# A helical minibinder against TrmB

TrmB is a transcriptional regulator from Halobacteria, a group of salt-loving archaea. The sequence used here may represent a single domain of the protein. The binding site combines an exposed helical face with neighbouring strands and loops, and is rich in aromatic and aliphatic side chains.

Target sequence: MSELFYVVDVGDPSETETRQLYQNTSEEVSVITNSFAYFDDVRPAVEDALERGIDISVLFLDPRLLPEAKAAVQVEIVDELASAYSQIDYRFSETVLPWRGTFIDPSMDYDSGKAIFLVEETDVPNHRRQAAITENGSFVAGMKQYFDLIWEYKSLVDRPSR

The starting binder has 91 residues and meets the site with two helices: HEEKEEKAEQMVQELEAIIARISIIPEKKKQEYEEAEKKNDDDDDDDDDEEDAYQLQTIIRLIFIALDKMQQFVEQIIEKFEEAEKKEKKQ

The two are predicted to dock like this:
Amino acid sequence: MSELFYVVDVGDPSETETRQLYQNTSEEVSVITNSFAYFDDVRPAVEDALERGIDISVLFLDPRLLPEAKAAVQVEIVDELASAYSQIDYRFSETVLPWRGTFIDPSMDYDSGKAIFLVEETDVPNHRRQAAITENGSFVAGMKQYFDLIWEYKSLVDRPSR
Amino acid sequence: HEEKEEKAEQMVQELEAIIARISIIPEKKKQEYEEAEKKNDDDDDDDDDEEDAYQLQTIIRLIFIALDKMQQFVEQIIEKFEEAEKKEKKQ
């Protein structure tokens, strides 16, 4: 079991790590996000992964739980996924997400996978926020089980209207 | 319906077991940090040691926050199953 955990600053460093996840995955990518506002920054990596046959699933937050400005960004991204990236599956979580990020290739044998994630921190300014990266297979498996529970039992297929 | 609920209960139990398994990670990292400080080698006076300690503390904090939120979700789901079970027994 890998013990590797480290942090990077949110922004260009975390986007670089996210692109590497798409590049290194062999089976699947799962994304937990509010609006996927950074999609353009990872788009080439997403496209390359889709060409390799990688399954990509995105769990957005229900736009009724977002500030109006973020919901507006979200609808633009969702419309683009629906029109240009039909292989990408997406749903809308009915509950506030505990963390946001990207993880790849989980295993219930806890022997694979990698993730980048960040959590909401009420006492940390946005410009000082950091994302964690892990190759701990148990942690990635936990993220996958959480993702699947929300996906199957607490999410909507169609984007709700505000 | 009942097959979907049974699958959900199984998935919640699996997540609870995984949370328990990973809940020891922050404490192990904290112990590693404390052991590293005791073995401090003072012949290398550089900022990398302070950055490594800050990074480790940040990792521990982020893991605890994520675990706490996943545990809260599991507790909510278990509570719903217990309420549904009570209603079935009344019928």
């Amino acid at each position: 079991m890998s013990e590797l955990f480290y942090v990077v600053d949110v922004g260009d460093p975390s986007e670089t790590e996210t692109r590497q996840l798409y590049q290194n995955t062999s089976e699947e990518v799962s994304v937990i996000t509010n609006s996927f506002a950074y999609f353009d920054d990872v788009r080439p990596a997403v496209e390359d992964a889709l060409e390799r046959g990688i399954d990509i699933s995105v769990l957005f937050l229900d736009p009724r739980l977002l500030p109006e400005a973020k919901a507006a960004v979200q609808v633009e991204i969702v419309d683009e996924l629906a029109s240009a990236y039909s292989q990408i599956d997406y749903r809308f979580s009915e509950t506030v997400l505990p963390w946001r990020g990207t993880f790849i290739d989980p295993s219930m044998d806890y022997d694979s996978g990698k993730a980048i994630f960040l959590v909401e921190e009420t006492d940390v300014p946005n410009h000082r926020r950091q994302a964690a990266i892990t190759e701990n297979g148990s942690f990635v498996a936990g993220m996958k089980q959480y993702f699947d529970l929300i996906w199957e039992y607490k999410s909507l297929v169609d984007r709700p209207s505000r | 319906h009942e097959e979907k609920e049974e699958k959900a209960e199984q998935m919640v139990q699996e997540l609870e077991a995984i949370i328990a398994r990973i809940s020891i990670i922050p404490e192990k990292k904290k112990q590693e940090y404390e052991e590293a400080e005791k073995k401090n080698d003072d012949d290398d006076d550089d900022d990398d040691d302070e950055e490594d300690a800050y990074q480790l503390q940040t990792i521990i904090r982020l893991i605890f926050i994520a675990l706490d939120k996943m545990q809260q979700f599991v507790e909510q789901i278990i509570e719903k199953f217990e309420e549904a079970e009570k209603k079935e027994k009344k019928q």

Every structure and every effect on binding described here is predicted by computation, not measured. Each design is made from the running best, the most favorable design so far, and compared with it.

## The aromatic patch around Phe139

The first design carries A66I. The binder's Ala66, in helix 2, only grazes the target's Trp99, Phe117, Val119 and Phe139. The mutation is predicted to boost binding, and the design becomes the running best. Ile66 packs against all of these residues, while the binder's Met70 gains the target's Met143 and its Leu62 loses Ala132. The branched side chain probably fills a hydrophobic hollow that a methyl group leaves partly empty.

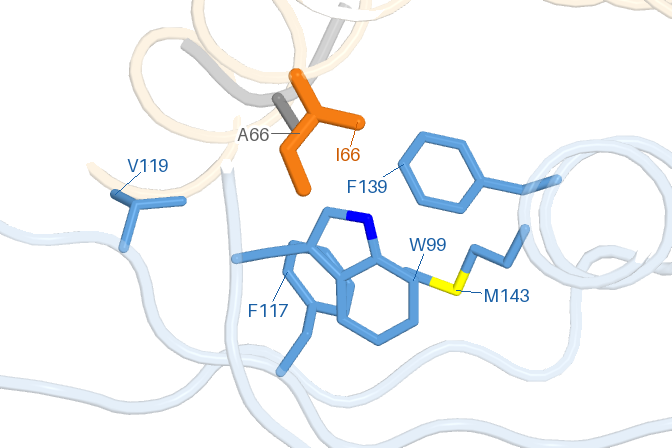
A66I beside the target's Trp99, Phe117, Val119 and Phe139, with the old side chain gray, the new one orange and target residues blue. These views use one predicted model apiece and draw its polar contacts as dashes; the text follows the consensus of the predictions, so the two can differ.

One turn away, I63W replaces an isoleucine that rests on the target's Phe5 and Phe139. This is expected to hurt, and the mutation is dropped. The variant has no reliable modelled position on the target, so its contacts are unknown. The broad, rigid indole may be too large for the space beside the two rings.

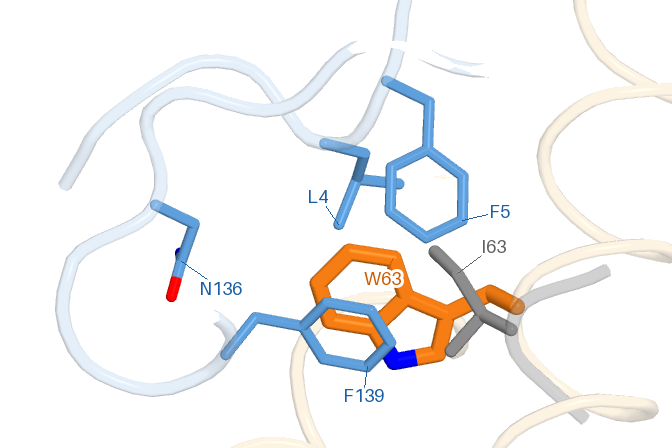
I63W with the target's Leu4, Phe5, Asn136 and Phe139.

## The target helix and adjoining surfaces

In binder helix 1, Met11 lies against the target's Asp148 and Leu149. M11L is predicted to diminish binding and is not kept. Leucine retains the contact with Leu149 but loses Asp148, which suggests that methionine's longer, flexible chain spans this stretch better.

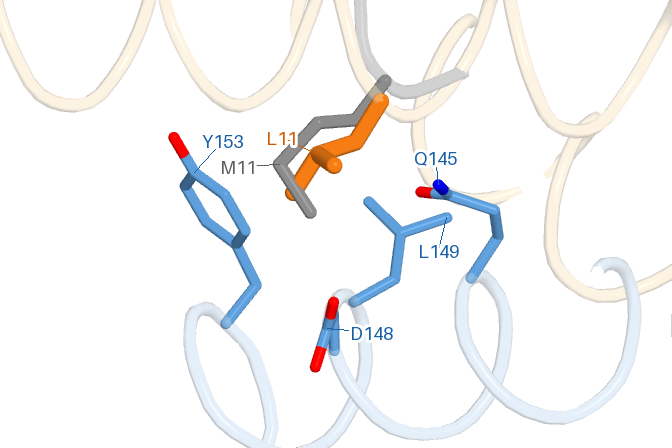
M11L with the target's Gln145, Asp148, Leu149 and Tyr153.

The next design pairs E14I with I59M. The binder's Glu14 hydrogen-bonds to the target's Gln145, and Ile59, in helix 2, packs along the strand residues Phe5, Tyr6 and Val7. Together the mutations are expected to hurt badly, and both are discarded. No dependable arrangement of the complex emerges. Isoleucine cannot make the hydrogen bond and methionine may fit the strand differently, but this design cannot separate the two effects.

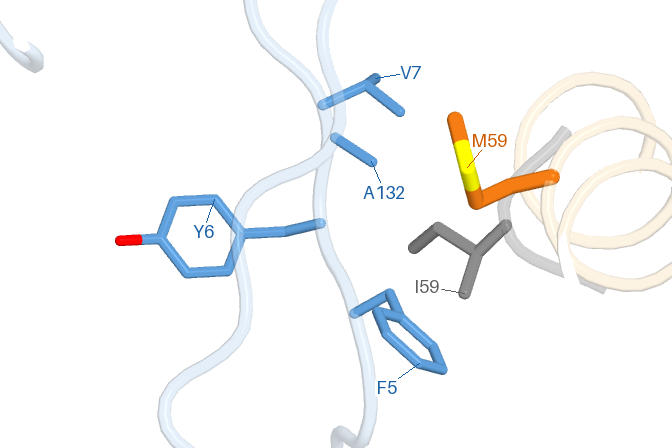
I59M with the target's Phe5, Tyr6, Val7 and Ala132.

I18Y alters a binder residue nestled among the target's Met108, Tyr110, Ala141 and Gly142. Predicted binding diminishes sharply, so isoleucine stays. The variant's placement is too uncertain to read contacts from. Small residues such as alanine and glycine let a partner helix approach closely, and a tyrosine ring plausibly obstructs that approach.

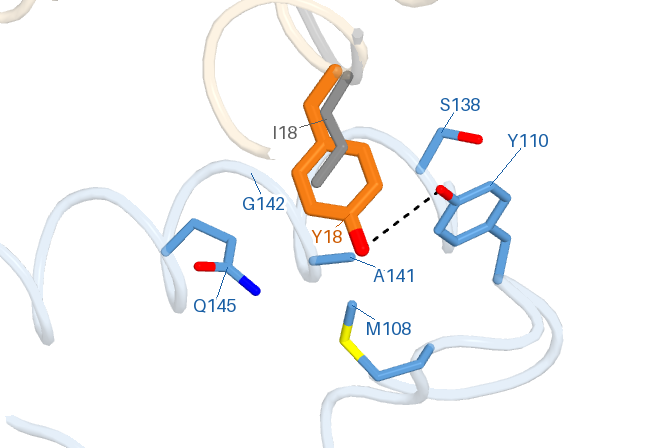
I18Y with the target's Met108, Tyr110, Ala141, Gly142 and Gln145.

E14L, made alone, changes the binder glutamate that hydrogen-bonds to the target's Gln145. It is expected to hurt greatly and is set aside. Again the binder cannot be placed with confidence. Both designs with a hydrophobic residue here fare poorly, consistent with a need for a polar partner to Gln145, although only this one isolates the position.

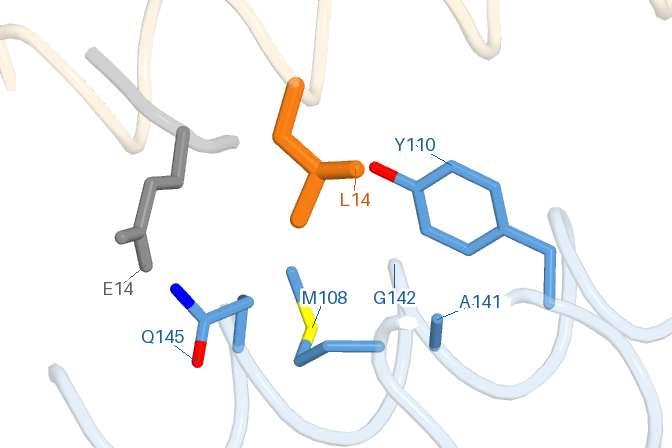
E14L laid onto the earlier design's pose, with the target's Met108, Tyr110, Ala141, Gly142 and Gln145.

I22M and I66T then come together. The binder's Ile22 sits on the target's Ser138 and Phe139, and Ile66 occupies the hollow lined by Trp99, Phe117, Val119 and Phe139. The pair is predicted to diminish binding severely, and neither is retained. With no trustworthy model of the complex, the cause is open. Threonine brings a smaller, polar side chain into a hydrophobic setting, while methionine gives up isoleucine's compact shape, and either could matter.

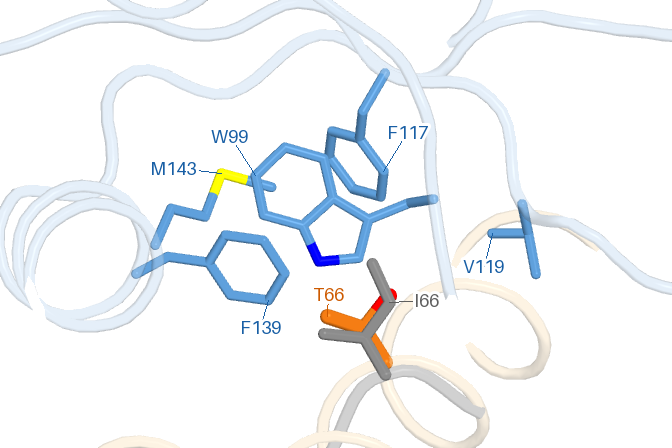
I66T with the target's Trp99, Phe117, Val119, Phe139 and Met143.

I22F puts an aromatic ring in place of the binder isoleucine touching the target's Ser138 and Phe139. The mutation is expected to hurt considerably, leaving the running best unchanged. The prediction settles on no convincing binding mode, perhaps because the ring is too bulky for this spot.

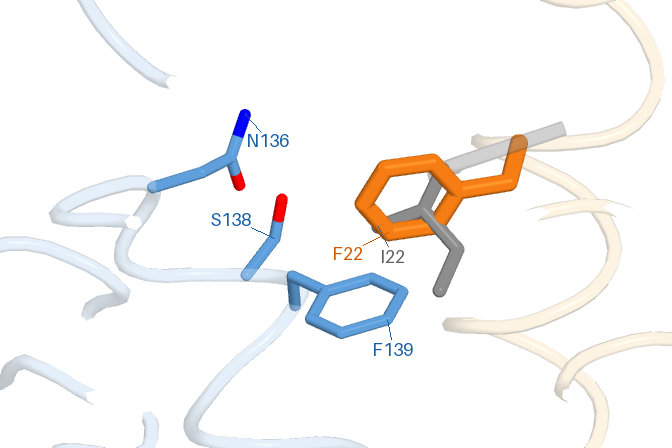
I22F with the target's Asn136, Ser138 and Phe139.

## The strand surface and the start of the target helix

In the running best, Leu62 of binder helix 2 packs against the target's Val119. L62M is predicted to boost binding, and this design takes over as the running best, carrying A66I with it. Met62 keeps Val119 and also reaches Phe117 and Ala132, while the binder's Met70 picks up Trp99. As at position 11, an unbranched chain seems to reach surface that leucine misses.

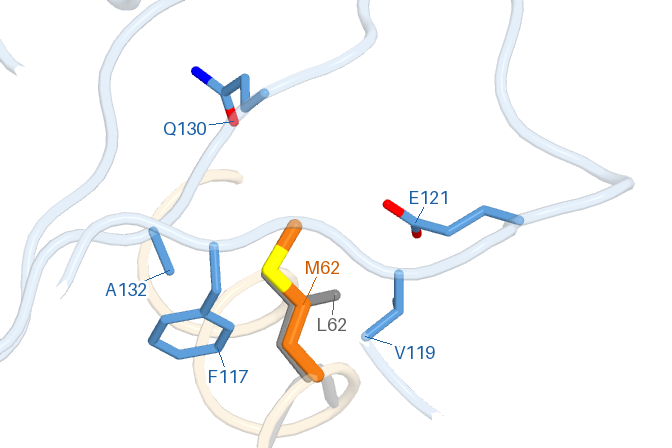
L62M with the target's Phe117, Val119, Glu121, Gln130 and Ala132.

I22F is tried again on this background, where the binder's Ile22 still rests on the target's Ser138 and Phe139. A large drop in binding is predicted, and the mutation is rejected. This time the contacts can be read: Phe22 touches both residues and adds Asn136, and the binder's Glu14 gains Met108. However, the binder's Leu15 loses Leu149, Arg21 loses its hydrogen bond to Ser138, and Ile25 loses Phe5. The ring appears to win local contact at the cost of unseating helix 1.

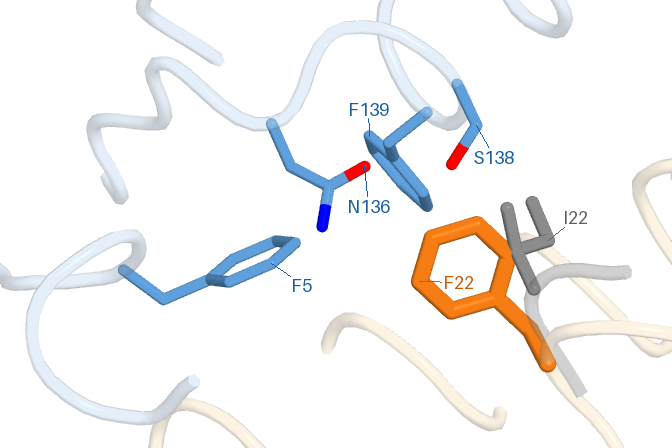
I22F with the target's Phe5, Asn136, Ser138 and Phe139.

I22P places proline at the same binder position, over the target's Ser138 and Phe139. This is expected to hurt heavily, and Ile22 remains. Pro22 makes no consistent contact with the target. The binder's Ser23 forms hydrogen bonds to Asn136 and Ser138, and Glu14 touches Met108, but Leu15, Arg21 and Ile25 lose their packing on Leu149, Ser138 and Phe5, respectively. Proline lacks the amide hydrogen that a helix uses and may distort the backbone. Taken together, the variants suggest that isoleucine's particular shape helps seat helix 1.

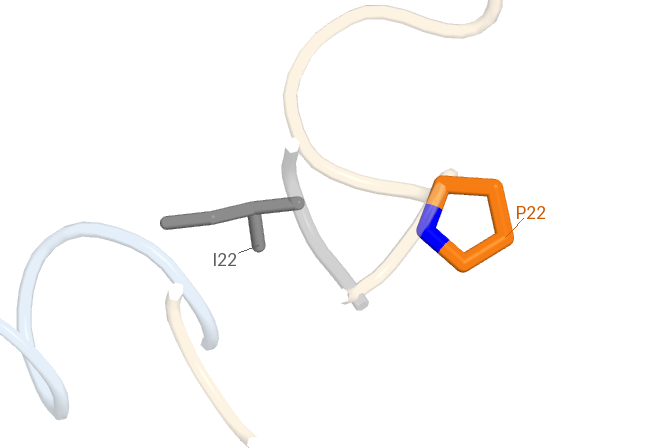
I22P, with the old binder laid onto the new pose and no target residue near enough to draw.

Back in helix 2, I65L changes a binder residue that leans on the target's Val119. Predicted binding is essentially unchanged, and the running best stands. Leucine makes the same contact, so the exact branching seems to matter little here.

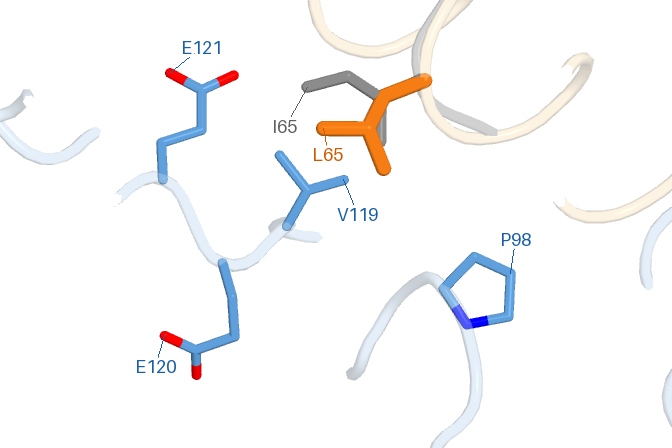
I65L with the target's Pro98, Val119, Glu120 and Glu121.

## The rim of the interface

K4I and K29L change two widely separated lysines in binder helix 1. Lys4 packs on the target's Tyr153 and shares a hydrogen bond with it that involves the backbone, while Lys29 touches Ser2. The combination is expected to help, and both mutations enter the running best. Ile4 keeps the packing on Tyr153 without the hydrogen bond, and Leu29 lies against Glu3 and Phe5. The binder's Lys28 gains a salt bridge to Glu3 and Met70 reaches Gly142, although Arg21 loses its packing on Ser138. Hydrophobic side chains may suit these aromatic edges, but neither mutation can be credited individually.

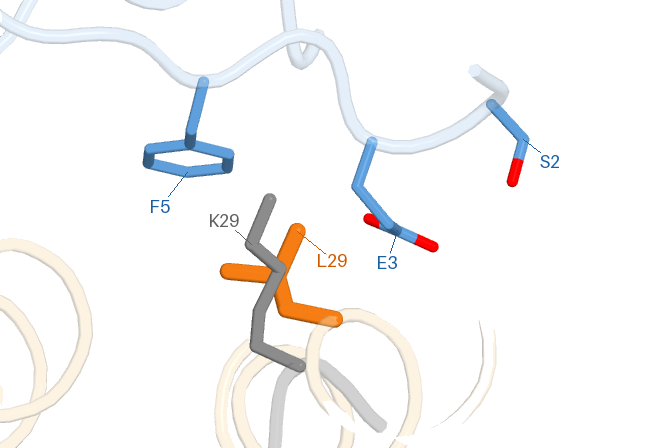
K29L with the target's Ser2, Glu3 and Phe5.

The binder's Lys7 just brushes the target's Tyr153. With K7R, no appreciable change in binding is predicted, and lysine is kept. Arg7 does form a salt bridge to the target's Glu152. Exposed ion pairs compete with water, which may explain why this one adds so little.

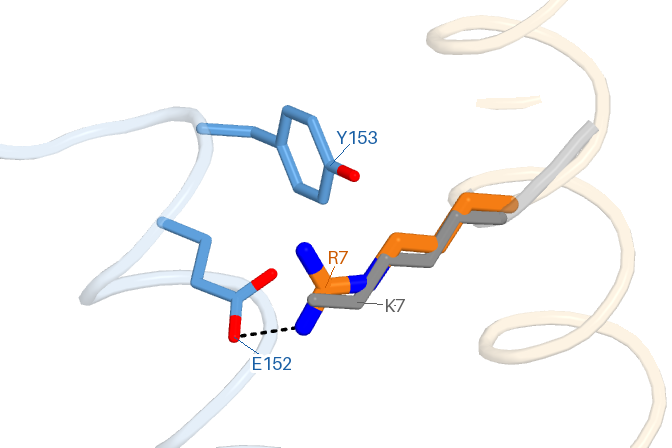
K7R with the target's Glu152 and Tyr153.

V12S changes a binder valine that packs on the target's Leu149. It is expected neither to help nor to hurt, and is not carried forward. Serine scarcely reaches Leu149, and the binder's Met70 loses Gly142. Meanwhile Ile18, Ile25 and Phe73 gain contact with the target's Gln145, Phe139 and Lys154, respectively. The valine may be dispensable because other binder residues also cover Leu149.

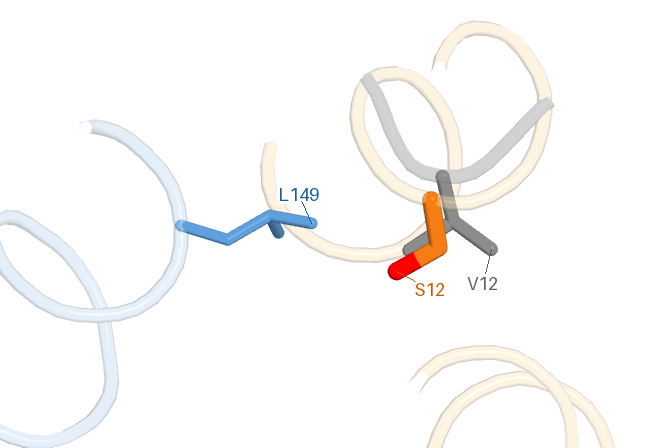
V12S with the target's Leu149.

In helix 2, K69A replaces a binder lysine lying on the target's Pro98. Predicted binding holds about level, so the running best is retained. Alanine still touches Pro98, while the binder's Phe73 gains Lys154 and Met70 loses Trp99. Lysine's long chain and charge apparently contribute little.

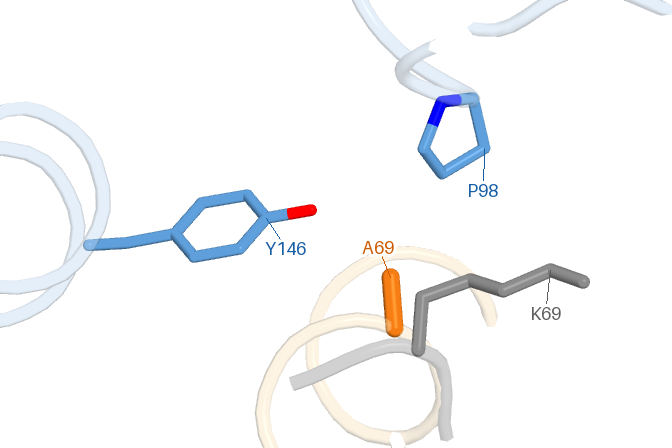
K69A with the target's Pro98 and Tyr146.

I77Q alters a helix 2 residue with no persistent target contact. The mutation is predicted to boost binding and joins the running best. Gln77 makes only glancing contact with the target's Lys154. Elsewhere the binder's Ile18 trades Met108 for Gln145, Arg21 regains Ser138, Ile25 reaches Phe139, and both Leu15 and Met70 lose Gly142. A polar side chain may suit this peripheral position, but the contacts do not clearly explain the gain.

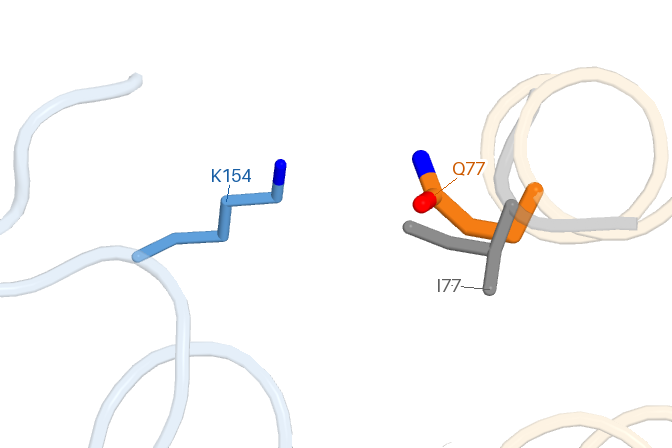
I77Q with the target's Lys154.

## The assembled interface

The best design overall carries K4I, K29L, L62M, A66I and I77Q. It is predicted to bind far better than the starting binder, and its interface is modelled with confidence.

Final sequence: HEEIEEKAEQMVQELEAIIARISIIPEKLKQEYEEAEKKNDDDDDDDDDEEDAYQLQTIIRMIFIILDKMQQFVEQQIEKFEEAEKKEKKQ

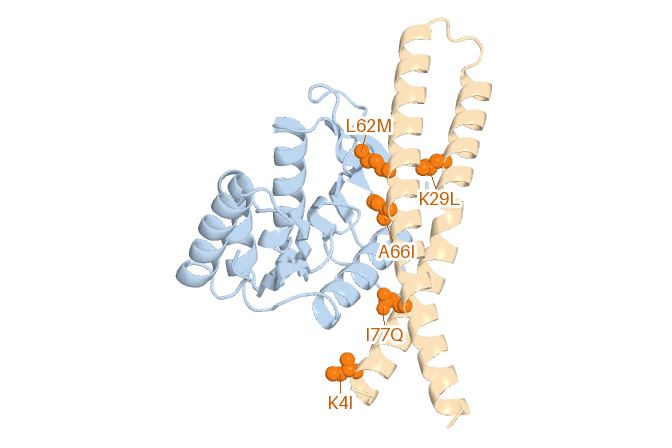
The final complex, with the target pale blue, the binder pale orange and the side chains that differ from the start as orange spheres.

## What TrmB asks of a binder

The predictions favor a hydrophobic centre with closely fitted side chains. On binder helix 2, they favor isoleucine at 66 in the hollow formed by the target's Trp99, Phe117, Val119 and Phe139, methionine at 62 across the strands, and isoleucine at 63 against Phe5 and Phe139. On helix 1, they favor methionine at 11 over the target's Asp148 and Leu149, glutamate at 14 facing Gln145, isoleucine at 18 over Ala141 and Gly142, and isoleucine at 22 on Ser138 and Phe139. The binder's Leu15, Met70 and Phe73 also cover the target's Tyr146 in the model, though they are untested.

At the rim, the predictions favor the hydrophobic pair at binder positions 4 and 29 and glutamine at 77, while positions 7, 12, 65 and 69 tolerate the substitutions tried. They argue against aromatic rings at 18, 22 and 63, proline at 22, leucine at 11, and a hydrophobic replacement for Glu14. Added bulk is expected to help where there is room to fill, and an extra contact or salt bridge does not by itself mean better predicted binding.